# Fitting a nanobody to a YlxR domain

The nanobody covered a largely acidic surface of a YlxR domain-containing protein from the Terrabacteria group, where a strand and its adjoining loop lie beside the C-terminal helix. The structures and binding effects described here, however plausible, were computed rather than measured.

Target sequence: MKTKKVPLRVCAGCQEQKPKKELLRIVRTPDDLVEIDRTGKKSGRGVYVCADRECLDKAYKEHRLERSLKTKVSEEIYEELRGRLE

Starting nanobody: QVQLQESGGGLVQAGGSLRLSCTTSGFTSSIFAVSWFRQAPGEEREFVGAIRVSLGKTYYADSVKGRFTISRDNAKNTFYLQMNSLKTEDTAVYYCAAALSIPLNISTERHYNYWGQGTQVTVSS

Numbering runs sequentially along each chain and follows no antibody scheme. In the starting model, the binder's CDR3 lay along target residues D31 to E35 and reached across to the helix, while CDR1 and CDR2 met the helix between E76 and R84. Each candidate was made from the current lead, the best design up to that point.

## CDR3 along the strand

Predicted affinity for the target fell after H111Y. The binder's H111 had hydrogen-bonded to the backbone of target D31 and rested against D31, D32 and L33. With tyrosine, the complex could not be modelled reliably, so any reason is an inference: the longer side chain may have been unable to place its donor where the histidine did.

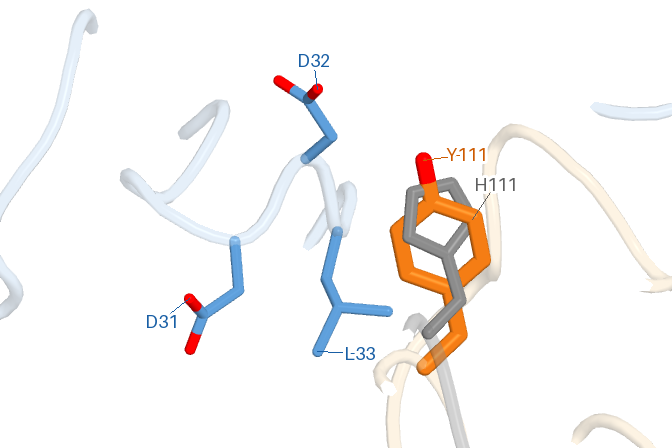
H111Y beside target D31, D32 and L33, with the old side chain in gray, the new one in orange and target residues in blue. Throughout, dashed lines are the polar contacts of just the one model drawn; the text goes by what most predictions agree on, which may be fewer bonds.

With S101H in the binder, the complex was expected to be less stable. Serine had touched target L33 and E35 and donated a hydrogen bond to E35. The variant gave no dependable bound structure; perhaps the rigid ring was poorly oriented to reach the carboxylate.

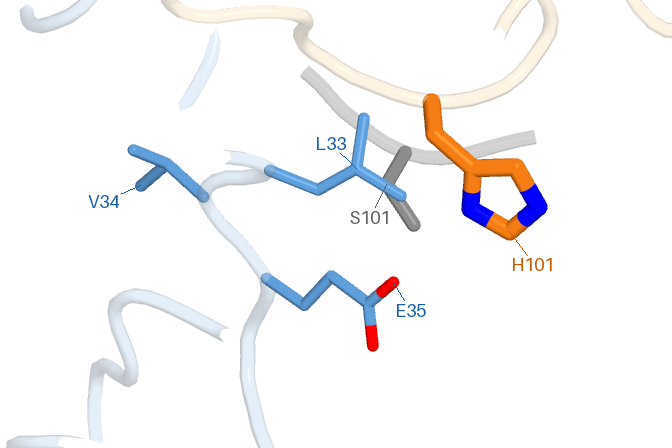
S101H beside target L33, V34 and E35.

## The helix and its junction with the strand

The K57N variant's computed affinity stayed about level with that of the current lead, and lysine was retained. This CDR2 lysine had formed a salt bridge with target E76, whereas asparagine lay against the same glutamate and hydrogen-bonded to it. A neutral polar partner apparently served about as well as a charged one.

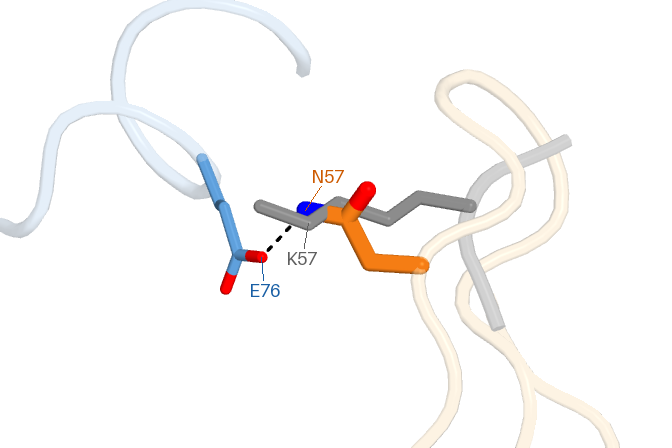
K57N beside target E76.

I102F was predicted to leave the binder less able to bind the target. I102, in CDR3, had made a backbone-to-backbone hydrogen bond with target V34 while nestling among V34 on the strand and I77, E80 and L81 on the helix. No convincing placement emerged for the variant. Phenylalanine is also hydrophobic, so its larger, flatter shape was the likely difficulty.

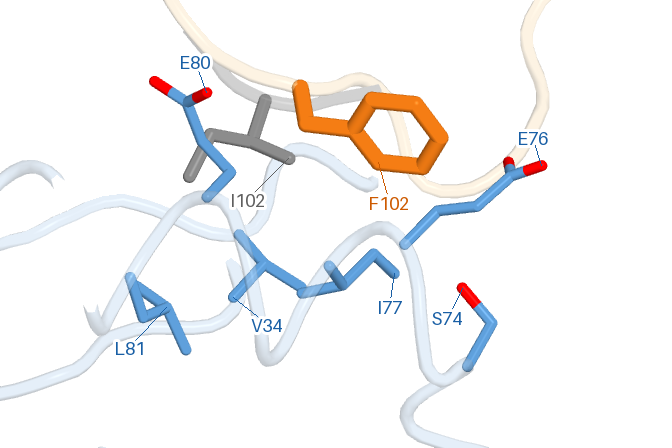
I102F among target V34, S74, E76, I77, E80 and L81.

When introduced into the binder, L104H severely impaired modelled binding. This CDR3 leucine had contacted target R28, D32, V34, T71 and I77, with its main chain hydrogen-bonded to that of D32. The histidine variant's position on the target was uncertain. A polar ring was probably a poor replacement for an aliphatic side chain next to valine and isoleucine.

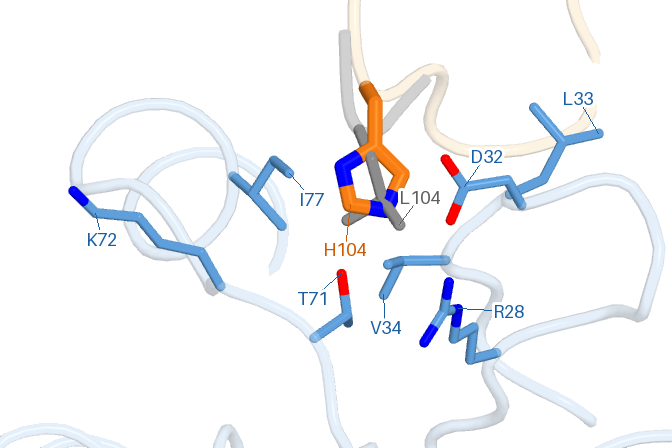
L104H among target R28, D32, L33, V34, T71, K72 and I77.

S54R rendered the binder more potent in predicted binding, and this candidate replaced the starting design as the current lead. The CDR2 serine had hydrogen-bonded to target E80, while arginine reached the backbone of E79 instead. Its length and positive charge plausibly suited this glutamate-rich helix.

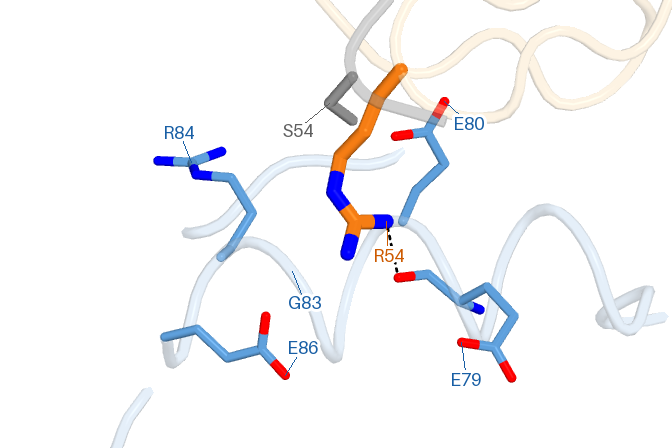
S54R beside target E79, E80, G83, R84 and E86.

## The acidic loop and strand

After H111W, computed affinity was sharply reduced. In the current lead, histidine had bonded to the backbone of target D31 and leaned on D32 and L33, but tryptophan yielded no trustworthy complex. Together with the tyrosine result, this suggested that larger aromatic rings fitted poorly against the loop.

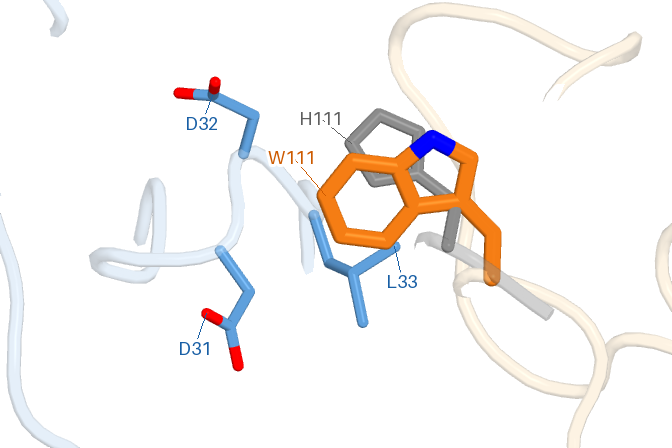
H111W beside target D31, D32 and L33.

Once the binder acquired S101R, the complex was predicted to be more stable, and the substitution was carried forward. Arginine preserved the contact with target L33 and replaced serine's hydrogen bond to E35 with a salt bridge. Since histidine had fared worse here, flexibility and a full positive charge may have mattered more than added size.

The surrounding interface shifted too. Binder R54 met target E80, while the binder's I102 and the backbone of L100 engaged target R84. Binder F32, L104 and H111 lost contact with target R84, I77 and D32, respectively.

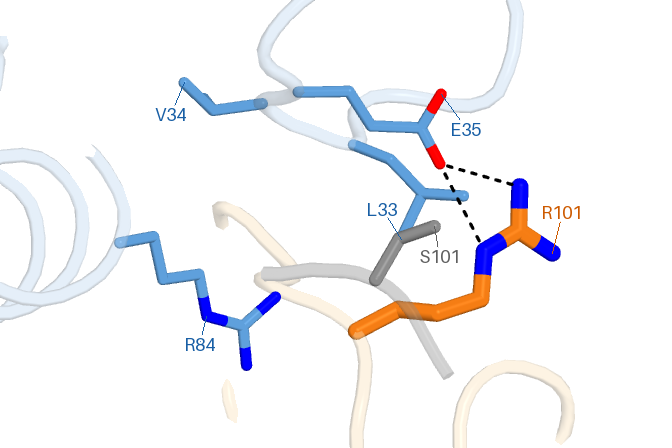
S101R with target L33, V34, E35 and R84.

The candidate combining L100A, R101S, L104S and H111Y sank far below the current lead in predicted affinity. These substitutions removed the arginine paired with target E35, the leucine against V34 and the histidine bonded to D31, and changed the residue whose backbone bonded to R84. No reliable complex remained to inspect. Earlier candidates cast suspicion on the changes at 101, 104 and 111, but the loss could not be assigned to any one substitution.

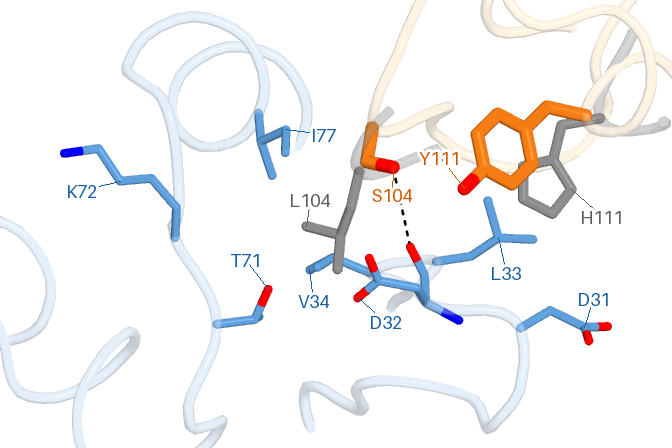
L104S and H111Y with target D31, D32, L33, V34, T71, K72 and I77.

## The binder loops around the helix

The F32S variant was expected to be better able to bind the target, and it became the current lead. Both side chains at this CDR1 position touched target E80. Elsewhere, binder R52 gained contact with target I77 and binder I102 with L81, while R54 switched its salt bridge from target E80 to E86. A small polar residue may have suited the glutamate better and let neighboring loops settle against the helix.

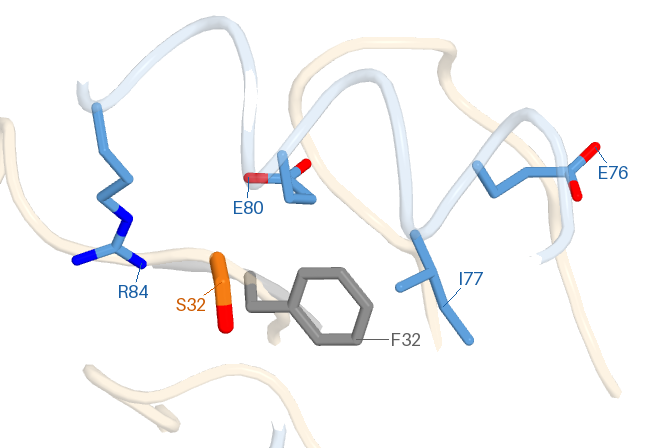
F32S with target E76, I77, E80 and R84.

Introducing L55I had no clear effect on modelled binding, so the current lead stood. Both isomers lay against target E75, E76 and E79, suggesting that this CDR2 site was insensitive to where the side chain branched. The salt bridge from binder R54 moved from target E86 back to E80.

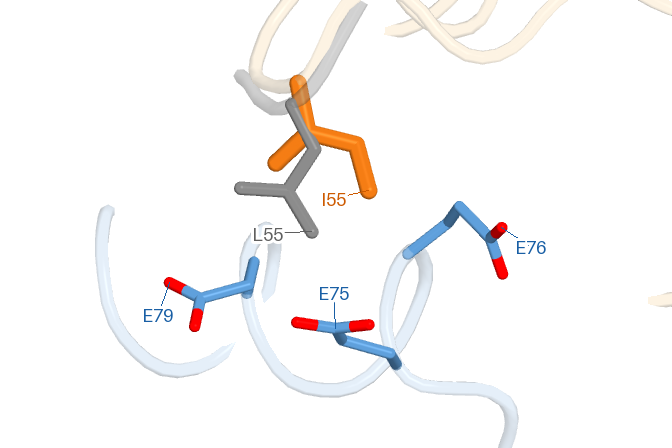
L55I beside target E75, E76 and E79.

Together, A33V, L55I, L100D and T108I made the binder more potent in the predictions, and all were carried forward. Binder I55 touched target E76 and E79 but lacked leucine's contact with E75. D100 kept the backbone hydrogen bond to target R84, and positions 33 and 108 had no persistent target contact before or after. Binder K57 regained its salt bridge to target E76 and R54 traded E86 for E80, while R52 and P103 lost contact with target I77 and L33, respectively.

An aspartate near target R84 might have been electrostatically favorable, and V33 or I108 might have influenced loop shape. The contacts did not reveal which substitution mattered, although L55I alone had been neutral.

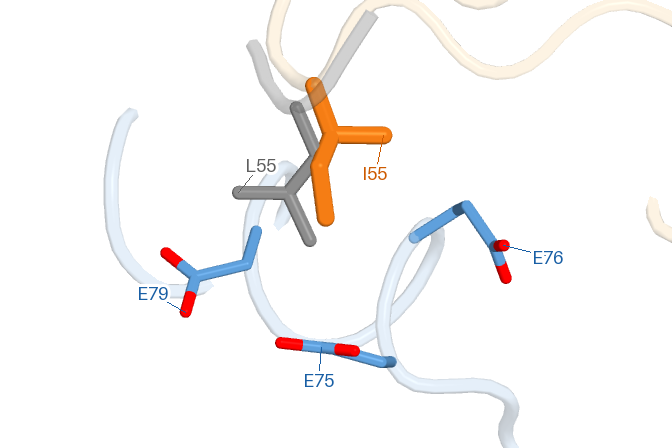
L55I, from the combined candidate, beside target E75, E76 and E79.

Predicted affinity after the reversal I55L was essentially unchanged, and isoleucine stayed. Leucine recovered the contact with target E75, binder R54 bonded to the backbone of E79, and K57 lost its salt bridge to E76. This implied that the preceding gain had come from one or more of the other substitutions.

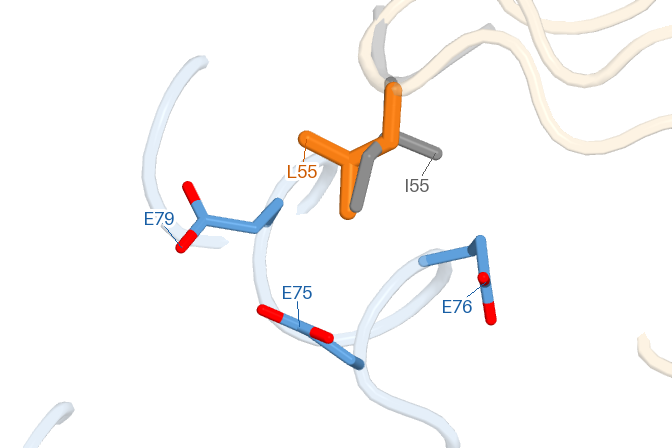
I55L beside target E75, E76 and E79.

## The center and rim of the interface

With I102A, the modelled complex was far less stable. Alanine preserved the main-chain hydrogen bond to target V34 but gave up isoleucine's close fit against V34, I77, E80, L81 and R84. Among other shifts, binder R54 came near the like-charged target R84. The backbone bond was apparently not enough: given the phenylalanine result, this site seemed to need a hydrophobic side chain of intermediate size.

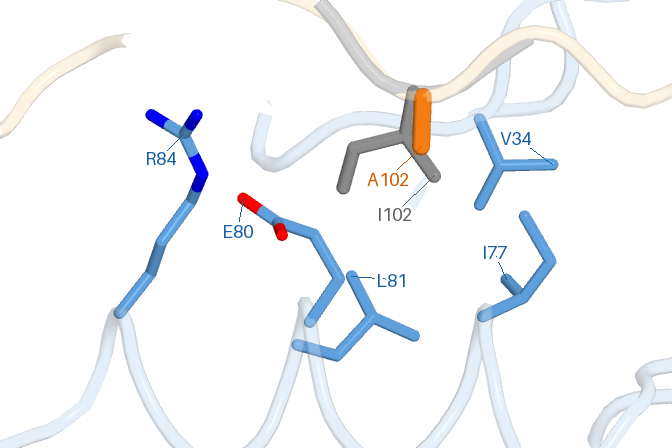
I102A among target V34, I77, E80, L81 and R84.

The R110K variant's expected affinity remained about level with that of the current lead, which kept its arginine. Either CDR3 residue formed a salt bridge with target D31, suggesting that the two cations were interchangeable. Binder H111 lost some of its contact with D31 and R54 gained a bond to the backbone of target E79, with no evident net effect.

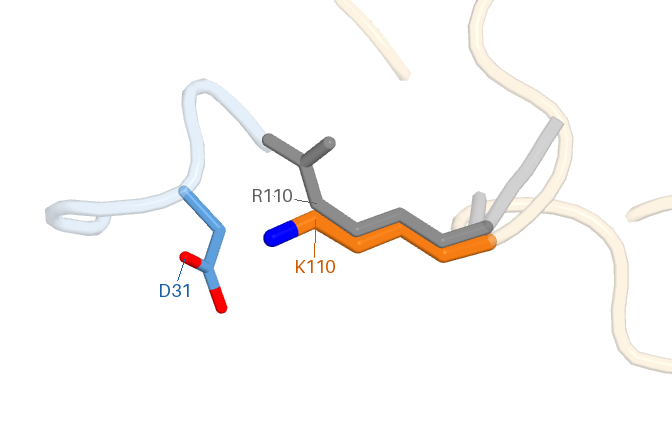
R110K beside target D31.

Y59V was predicted to leave the binder about as able to bind as before, and it was not adopted. The CDR2 tyrosine had only grazed target E76, and valine made no lasting contact, so there was probably little to lose. Binder R54 again picked up a hydrogen bond to the backbone of target E79.

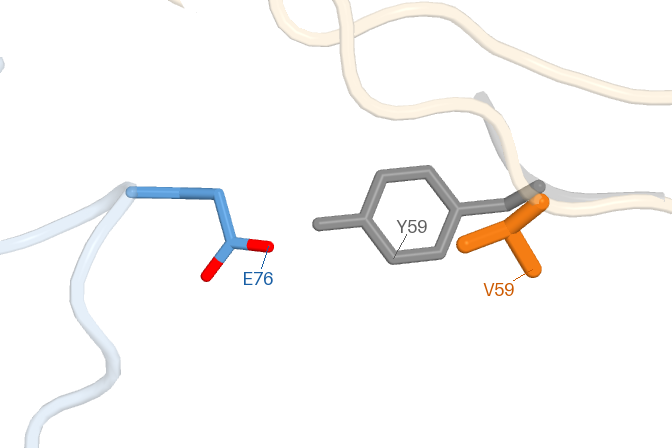
Y59V near target E76.

## The whole interface

The best design overall carried F32S, A33V, S54R, L55I, L100D, S101R and T108I. It was predicted to bind far better than the starting nanobody, and its interface was modelled with confidence.

Final nanobody: QVQLQESGGGLVQAGGSLRLSCTTSGFTSSISVVSWFRQAPGEEREFVGAIRVRIGKTYYADSVKGRFTISRDNAKNTFYLQMNSLKTEDTAVYYCAAADRIPLNISIERHYNYWGQGTQVTVSS

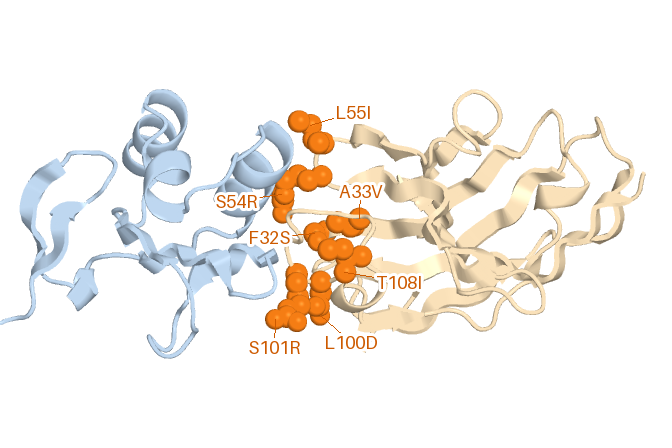
The whole final complex, with the target in pale blue, the binder in pale orange and side chains that differ from the start as orange spheres.

Against this target, the predictions favored a CDR3 anchored by aliphatic side chains, with I102 between strand and helix and L104 beside target V34, both also pairing with the target's backbone. They favored a compact histidine at 111 against target D31 and accepted either arginine or lysine at 110.

Around that anchor, they preferred arginine at binder positions 54 and 101, near the acidic helix and strand, although the salt bridge from R101 to target E35 did not persist in the final model. Serine was preferred to phenylalanine at 32. Position 55 accepted leucine or isoleucine, 57 lysine or asparagine, and 59 tyrosine or valine, while V33, D100 and I108 were supported only as a group. The predictions argued against larger aromatics at 111, histidine at 101, a polar residue at 104, and either phenylalanine or alanine at 102.